A phenylalanine at the end of a strand, just before a short helix, is the landmark of this site on an S1 motif domain-containing protein from Neisseriaceae. The target sequence may represent one domain of that protein, and the binder is a 77-residue minibinder. All structures and outcomes described here are predictions from a structural model and remain unverified by measurement.

Target: MQAIIIDQTYYIYGVLKMQAIQHYGIVISWFQDKQLGVVRDKDDTGSRLLLLAADLPAGYREPKVGDEITYIAGTDDKNRPCALSPAPVVQANPAARAGDVVKEGDIVRIKVGMWDIKKNGGFGMLASEPEIPVFALGQHLNQFNVPQVGDVLKGRLKRHNNGQWLLTDIDILYPETEQ

Starting binder: MLTKREKIQYEDIKFILSVLMSKEQFKEFKELVGETEEGKKIVLKAVYLVRLEAMEKGTEPEPQEYLDVIKELKAEQ

In silico complex, binder last:
């Protein structure tokens, strides 16, 4: 009781409650060679935190972009925002995982957002889930045409080693010529 | 100018770069962007170009590669 009065009655009671508060986050990057990544809070899009490999539980050693995790907000030894006690969310509905509403091998369509002729590649967003970026390399095109911004590409998803989506076996779909 | 999604993507990228870059590199990054909408669009493009090349090579980009491409794109304006 005395400590509650000195420091703030609601603070002690609230600290116990806040120390138990779980946050939900989405893995937005993972760098295997650096043993770290970044999580964005699912409910507060202004909140981003480090995800350190050393903090990961057994059985969750290779986070993938789009994974949902629980965490406690904190800081690392350099006073940077850090996701403490991270744990993967076990999903009763696999479609509820933000980054895994699609899977490797799926046939999907993307709308081209950028294409670089010099690099012979680009990216677009999934037609079904516009927040999910998908990269495309010209070497995977079945046609000689150069994709342009706004074009629809159809292809097969591959999960790249860096955790990002790559489109393969690509056809450019032209709305005027065929469906 | 930036969509709501692009603003979120930019803030994601800014935080990621703050983790990957040295203090000197991140200071230069902030100076190049200048908090303008145009600067943020250049950063978004630069990051996707660096990621595209990294995906083609099967490598992880070095932090300096992001700065180099941002500078290159700004010079083309």
């Amino acid at each position: 009781m005395q400590a509650i009065i000195i420091d703030q009655t609601y603070y002690i009671y609230g600290v116990l409650k806040m120390q138990a508060i779980q946050h939900y986050g989405i893995v937005i990057s993972w760098f295997q060679d650096k043993q770290l990544g970044v999580v964005r809070d699912k409910d507060d899009t202004g909140s981003r935190l480090l995800l350190l490999a050393a903090d990961l539980p057994a059985g969750y050693r290779e986070p993938k972009v789009g994974d949902e995790i629980t965490y406690i907000a904190g800081t690392d030894d350099k006073n940077r925002p850090c996701a403490l006690s991270p744990a993967p969310v076990v999903q009763a509905n696999p479609a509820a995982r933000a980054g895994d509403v699609v899977k490797e091998g799926d046939i999907v369509r993307i709308k081209v957002g950028m294409w670089d002729i010099k690099k012979n590649g680009g990216f677009g967003m999934l037609a079904s889930e516009p927040e999910i970026p998908v990269f495309a390399l010209g070497q995977h095109l079945n046609q000689f045409n150069v994709p342009q911004v706004g074009d629809v590409l159809k292809g097969r998803l591959k999960r790249h080693n860096n955790g990002q989506w790559l489109l393969t076996d690509i056809d450019i779909l032209y709305p005027e010529t065929e469906q | 100018m930036l969509t709501k999604r692009e603003k979120i993507q930019y803030e994601d990228i800014k935080f990621i770069l703050s983790v990957l870059m040295s203090k000197e590199q991140f200071k230069e990054f902030k100076e190049l962007v200048g908090e303008t909408e145009e600067g943020k669009k250049i950063v978004l493009k630069a990051v996707y170009l660096v990621r595209l090349e990294a995906m083609e090579k099967g490598t992880e980009p070095e932090p300096q590669e992001y700065l180099d491409v941002i500078k290159e794109l700004k010079a083309e304006q």

The landmark is target Phe31. The binder's first helix lies against it and the strands bearing target Val38, Arg40 and Arg48, while its third helix faces target Met114, Lys119, Phe123 and Phe135. Every substitution is in the binder, and each mutant is built from and compared with the best design so far.

## Mutant 1

Here is the takeaway for Ile16 to Leu and Val19 to Leu: predicted binding deteriorates. Ile16 packs against target Ile28, Ser29, Phe31 and Val38, whereas Leu16 keeps only Phe31. Leu19 holds target Leu50 but loses Leu36. Both original side chains branch close to the backbone, a shape that may fit these strands better, and the starting design stays.

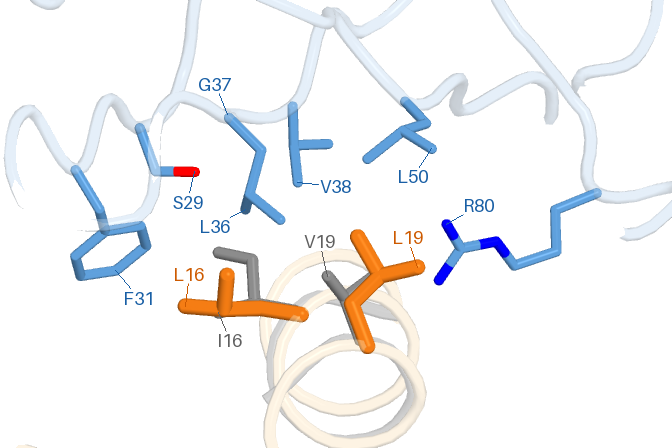
Ile16 to Leu and Val19 to Leu near target Phe31, Leu36, Val38 and Leu50, with old side chains gray, new ones orange and target residues blue. Here and below, any dashes link polar atoms that lie close in one sampled model; only those that persist from model to model count as bonds in the text.

## Mutant 2

Glu11 to Asp, Leu52 to Asn, Met55 to Ile and Glu56 to Gly together probably impair binding in the model. The pose shifts, and positions 52, 55 and 56 lose their hold on the target around Lys119, Phe135, Leu137 and His160. Position 11 only grazes target Arg48 in either form, so the loss of third-helix packing is the likelier cause.

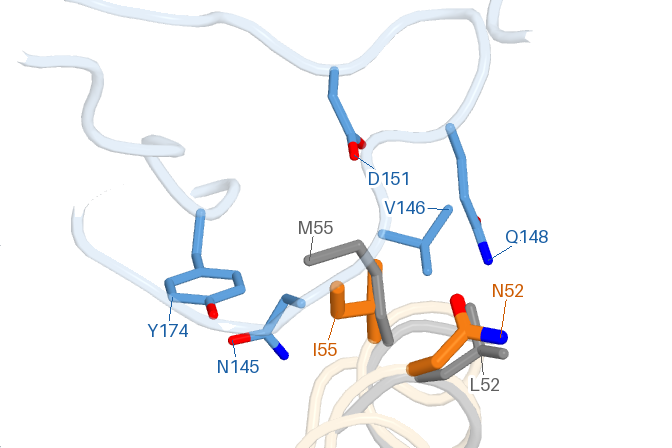
Met55 to Ile and Leu52 to Asn, with the old binder laid onto the new pose, near target Asn145, Val146, Gln148 and Tyr174.

## Mutant 3

With Arg51 to His and Glu56 to Gln, predicted binding likely ranks above that of the best design so far. His51 packs against target Phe135, as the arginine does. Gln56 stays against target Leu137 and adds hydrogen bonds to the backbone of Lys119 and Asn120. An amide can donate hydrogen bonds where a carboxylate cannot, which may explain the gain. Both substitutions are carried forward.

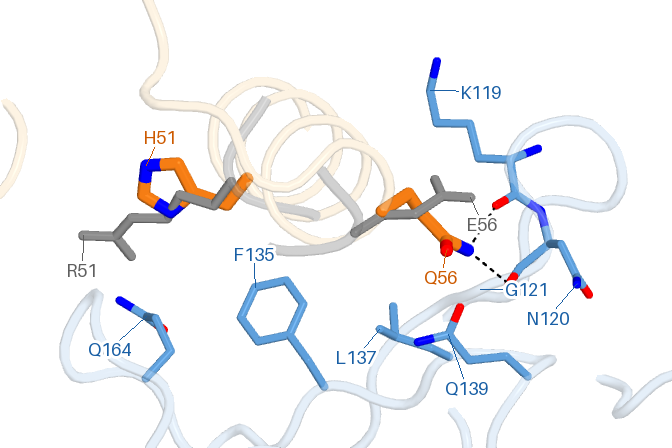
Glu56 to Gln and Arg51 to His near target Lys119, Asn120, Phe135 and Leu137.

## Mutant 4

Our model estimates that Asp12 to Glu and Tyr48 to Phe greatly diminish binding. Glu12 preserves the salt bridges to target Arg40 and Arg48, but binder Ile8 loses its contact with Arg40 and its backbone hydrogen bond to Arg48. Phe48 keeps target Phe123 and trades Pro133 and Phe135 for Met114, Trp115, Asp116 and Gly122. These rearrangements do not clearly account for so large a drop.

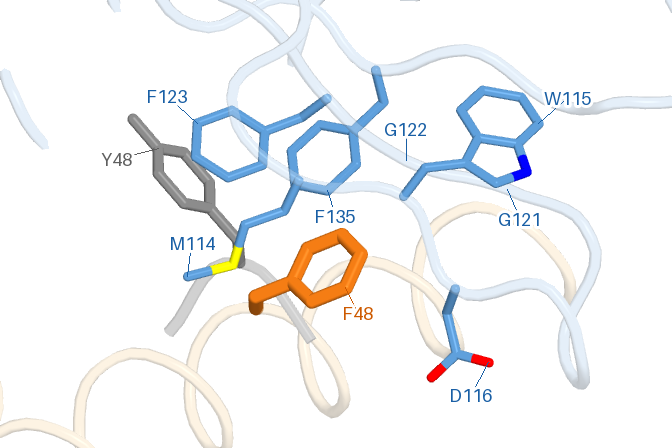
Tyr48 to Phe near target Met114, Trp115, Asp116, Phe123 and Phe135.

## Mutant 5

The variant with Gln9 to Met, Ile13 to Ala, Val19 to Ile and Met21 to Phe is predicted to be affinity-enhancing. Gln9 only brushes target Pro133, whereas Met9 settles against Gly113, Phe123 and Met125. Binder Arg5 also gains hydrogen bonds to the backbone of target Leu126 and Ala127. Ile19 retains target Leu36 and Leu50, and positions 13 and 21 make no lasting contact. The new nonpolar packing is a plausible source of the gain, though it is not tested alone. All four substitutions are kept.

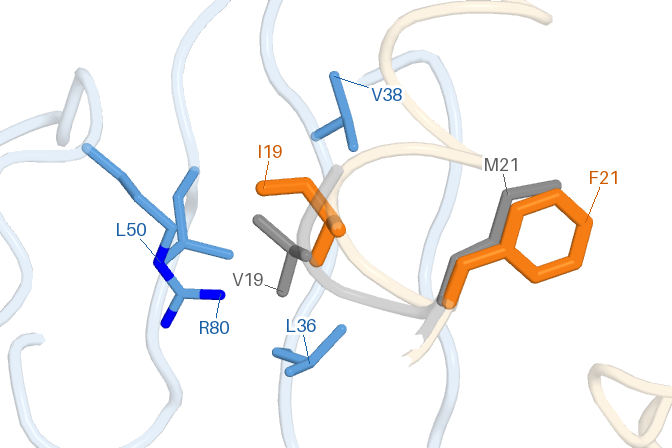
Val19 to Ile and Met21 to Phe, shown with target Leu36, Val38, Leu50 and Arg80.

## Mutant 6

If Ile8 is changed to Tyr and Leu52 to Lys, the binder is expected to bind worse. Tyr8 adds a hydrogen bond to target Arg40, but binder Arg5 loses its bonds to the Leu126 and Ala127 backbone. Lys52 gives up packing against target Lys119, Gly121 and Phe135 in exchange for Leu137 and a hydrogen bond to the Lys119 backbone. The new polar contacts apparently do not repay these losses.

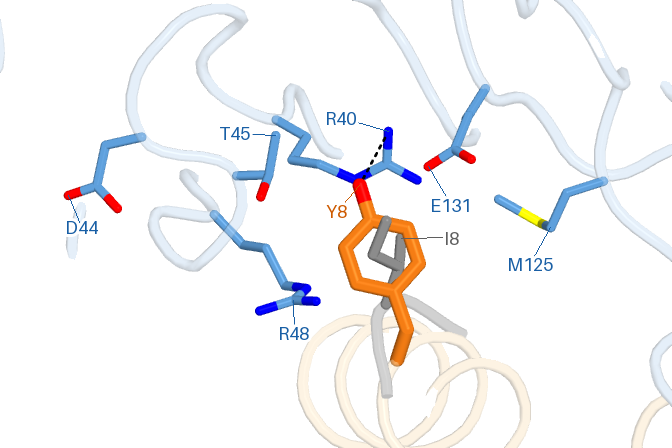
Ile8 to Tyr near target Arg40, Thr45, Met125 and Glu131.

## Mutant 7

For Lys4 to Gly, Arg5 to Ser, Met9 to Ile and Leu52 to Ile, the takeaway is that predicted binding deteriorates sharply. Ser5 is too short to reproduce the arginine's salt bridge to target Glu131 or its bonds to the Leu126 and Ala127 backbone. Ile9 loses target Gly113, and Ile52 loses Lys119 and Phe135. Position 4 has no stable contact either way, although glycine may weaken the helix.

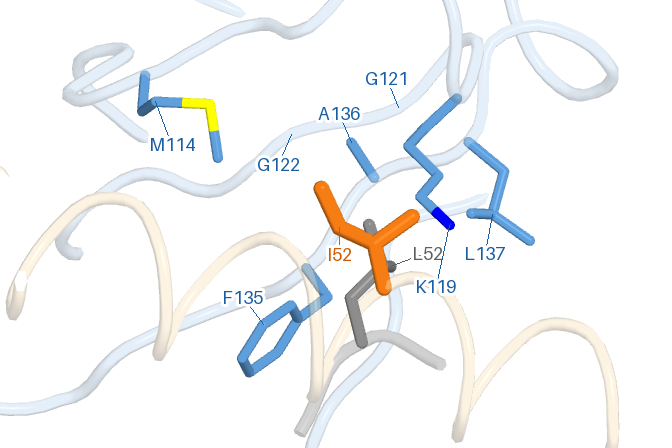
Leu52 to Ile near target Lys119, Gly121, Gly122 and Phe135.

## Mutant 8

Lys4 to Phe, Glu11 to Gln, Ile16 to Asp and Tyr48 to Phe probably impair modelled binding severely. The mutant cannot be placed reliably on the target, so its contacts are unknown. Ile16 ordinarily rests against target Ser29, Phe31 and Val38, where burying a carboxylate should be costly. Phe48 also appears in mutant 4 and remains another suspect.

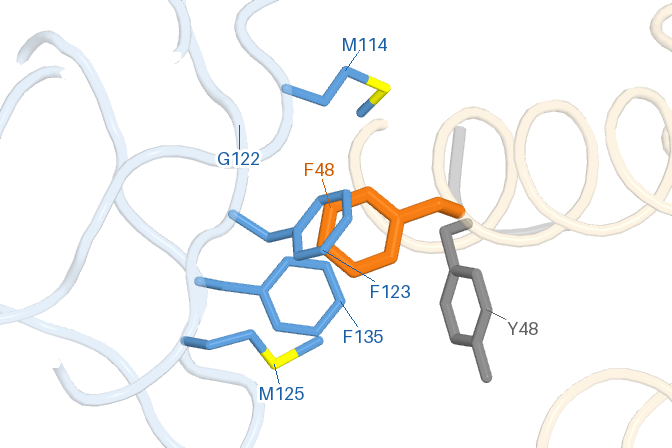
Tyr48 to Phe near target Met114, Phe123, Met125 and Phe135.

## Mutant 9

With Arg5 to Lys and His51 to Tyr, the binder likely falls below the best design so far in predicted binding. Lys5 keeps the hydrogen bond to the target Leu126 backbone but loses the one to Ala127 and the salt bridge to Glu131. Tyr51 still packs against target Phe135. This suggests that arginine's broad guanidinium group offers more at position 5 than charge alone.

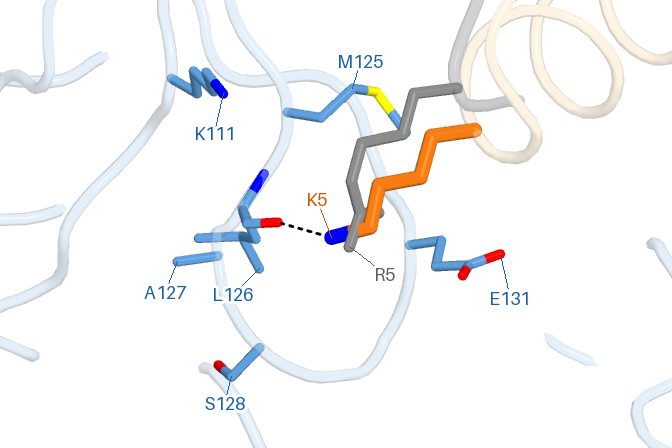
Arg5 to Lys near target Lys111, Leu126, Ala127 and Glu131.

## Mutant 10

Our model estimates that Phe15 to Tyr and Gln56 to Thr diminish binding. Tyr15 retains target Val38 and Arg48 but loses Leu49. The shorter Thr56 scarcely reaches target Lys119 and Leu137 and forms no hydrogen bond to the Lys119 backbone. Binder Arg5 also loses its bonds to the target backbone, so the cost may be spread over both helices.

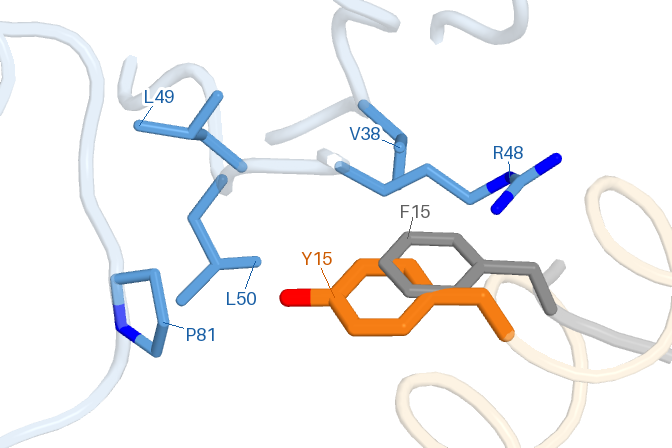
Phe15 to Tyr near target Val38, Arg48, Leu49 and Pro81.

## Mutant 11

The variant with Asp12 to Glu and Leu20 to Trp is predicted to be strongly affinity-lowering. No dependable pose emerges. In the parent design, Asp12 pairs with target Arg40 and Arg48, and Leu20 lies against Phe31 and Lys34. Tryptophan may be too bulky there, but Glu12 recurs from mutant 4, raising the possibility that the acid's length matters.

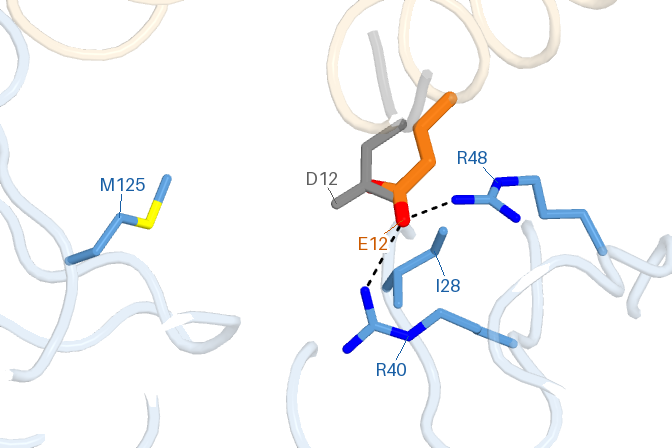
Asp12 to Glu near target Ile28, Arg40 and Arg48.

## Mutant 12

If Phe15 and Met55 are both changed to Ala, the binder is expected to bind worse. Ala15 keeps target Arg48 but loses Val38 and Leu49. Ala55 preserves the hydrogen bond from its backbone to target His160, while packing against Phe135, Leu137, His160 and Leu166 disappears. Removing nonpolar bulk from both helices probably leaves these surfaces poorly covered.

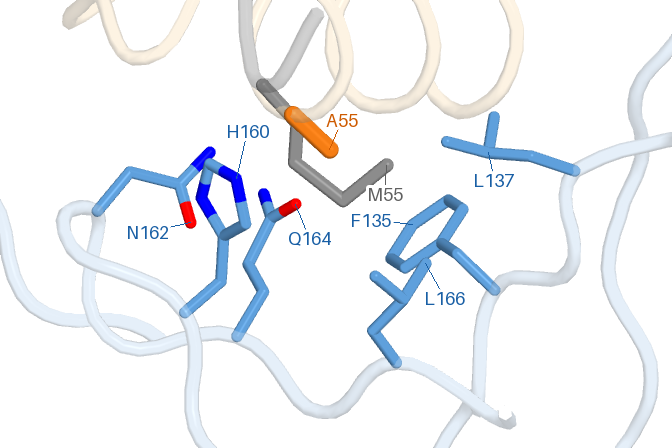
Met55 to Ala near target Phe135, Leu137, His160 and Leu166.

## Mutant 13

The takeaway for Arg5 to Thr, Asp12 to Phe, Leu44 to Lys and Glu60 to Gln is that predicted binding deteriorates greatly. The model finds no reliable placement. The substitutions remove the charges that pair binder Arg5 with target Glu131, Asp12 with Arg40 and Arg48, and Glu60 with Lys34. Glu60 also normally bonds to the backbone of target Gln32, Asp33 and Lys34, whereas Leu44 is peripheral. The lost polar anchors are a reasonable explanation, but their shares cannot be separated.

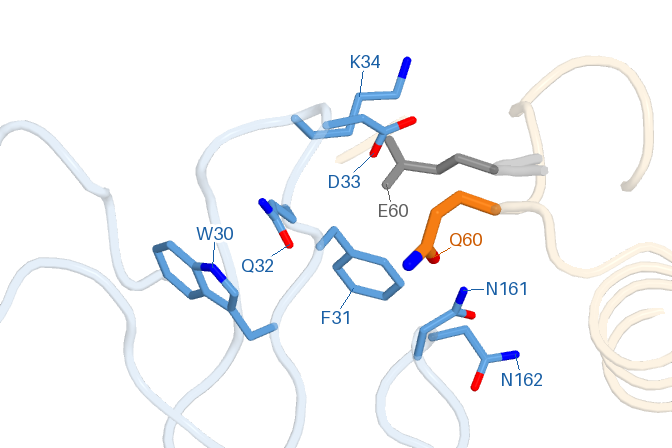
Glu60 to Gln near target Phe31, Gln32, Asp33 and Lys34.

## Mutant 14

Met9 to Phe and Ile16 to Phe probably impair binding, according to the model. Phe9 touches target Pro133 in place of Gly113, Phe123 and Met125. Phe16, like Leu16 earlier, keeps only target Phe31. Binder Arg5 again loses its bonds to the target backbone. The rigid rings seem to fit less well than the aliphatic chains they replace.

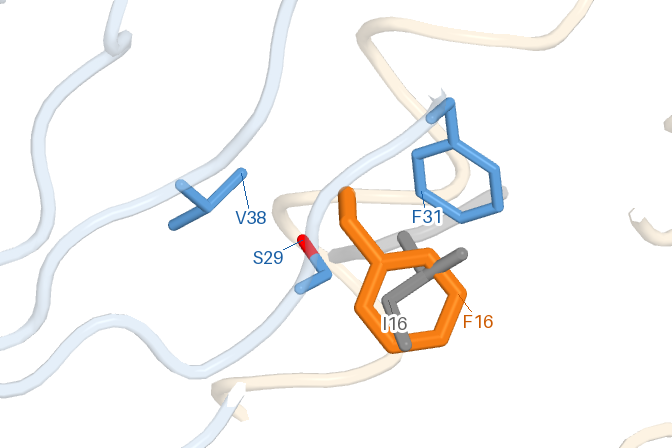
Ile16 to Phe near target Ser29, Phe31 and Val38.

## Mutant 15

With Leu44 to Phe and Glu53 to Asp, the binder likely rises above the best design so far in predicted binding. Asp53 keeps the salt bridge to target Lys119 and now also packs against it, while Phe44 merely skims Gly113. Binder Lys4 takes over from Arg5 in pairing with target Glu131. Binder Tyr48 gains target Met114, and binder His51 gains target Phe31. The shorter acid may allow a closer fit, though neither substitution is isolated. Both are carried forward.

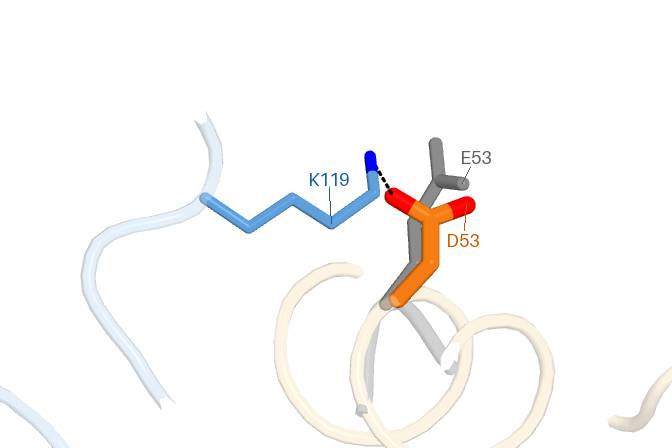
Glu53 to Asp beside target Lys119.

## Mutant 16

Our model estimates that Lys4 to Ile, Asp12 to Ala, Tyr48 to Trp and Tyr66 to Trp greatly diminish binding. The resulting pose is too uncertain to interpret. Ile4 cannot replace the salt bridges to target Glu129 and Glu131, nor Ala12 those to Arg40 and Arg48. Trp48 may also crowd target Met114 and Phe123, whereas Tyr66 has only a marginal contact with Phe31 to lose.

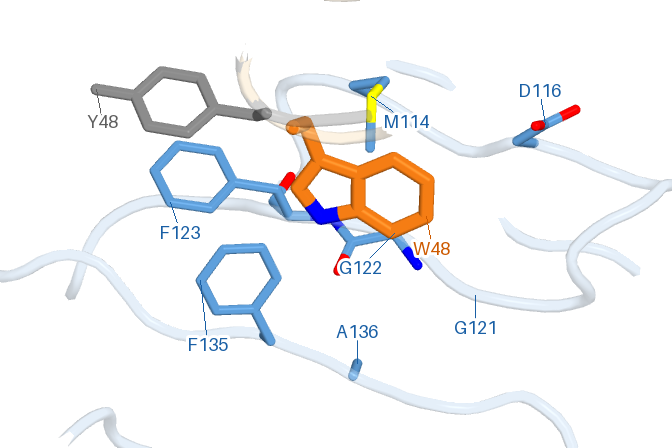
Tyr48 to Trp, with the variant laid onto the earlier design's pose, near target Met114, Phe123 and Phe135.

## The final design and the target's preferences

Mutant 15 is the best design overall, combining its own substitutions with those of mutants 3 and 5. Its interface is modelled with confidence, and its predicted binding is far better than that of the starting design.

Final binder: MLTKREKIMYEDAKFILSILFSKEQFKEFKELVGETEEGKKIVFKAVYLVHLDAMQKGTEPEPQEYLDVIKELKAEQ

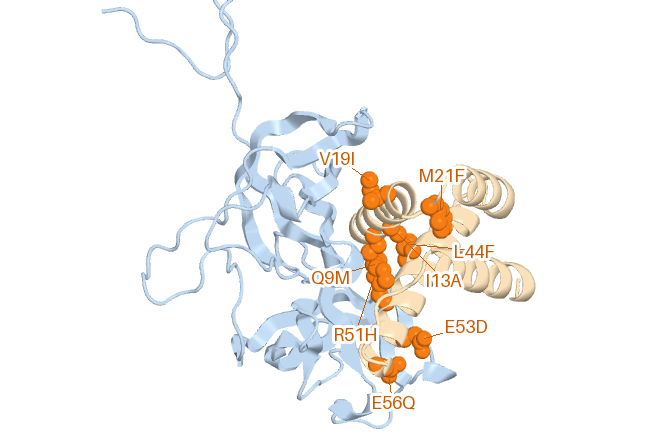
The final complex, with the target pale blue, the binder pale orange and side chains that differ from the start as orange spheres.

On the binder's first helix, the predictions favor a nonpolar face with well-placed charges. Flexible Met9 covers target Phe123 and Met125, and Phe15 covers Val38 and Leu49. Branched Ile16 and Ile19, together with Leu20, meet the surface around target Phe31 and Leu50. Lys4 pairs with target Glu129 and Glu131, Arg5 bonds to the Leu126 and Ala127 backbone, and the short acid Asp12 engages Arg40 and Arg48.

On the third helix, they favor Tyr48, His51, Leu52 and Met55 packing across target Met114, Phe123 and Phe135. Target Lys119 is served by an acid at position 53 and by the amide of Gln56, which bonds to its backbone. In the following loop, Glu60 engages the target's short helix at Lys34.

The predictions argue most strongly against replacing binder Arg5, Asp12 or Tyr48, and also against changing the shape of Ile16, Leu52 or Met55, or of Met9 and Phe15. Even conservative exchanges appear among the poorer mutants. Because every mutant carries several substitutions, each of these preferences is an inference from combined changes.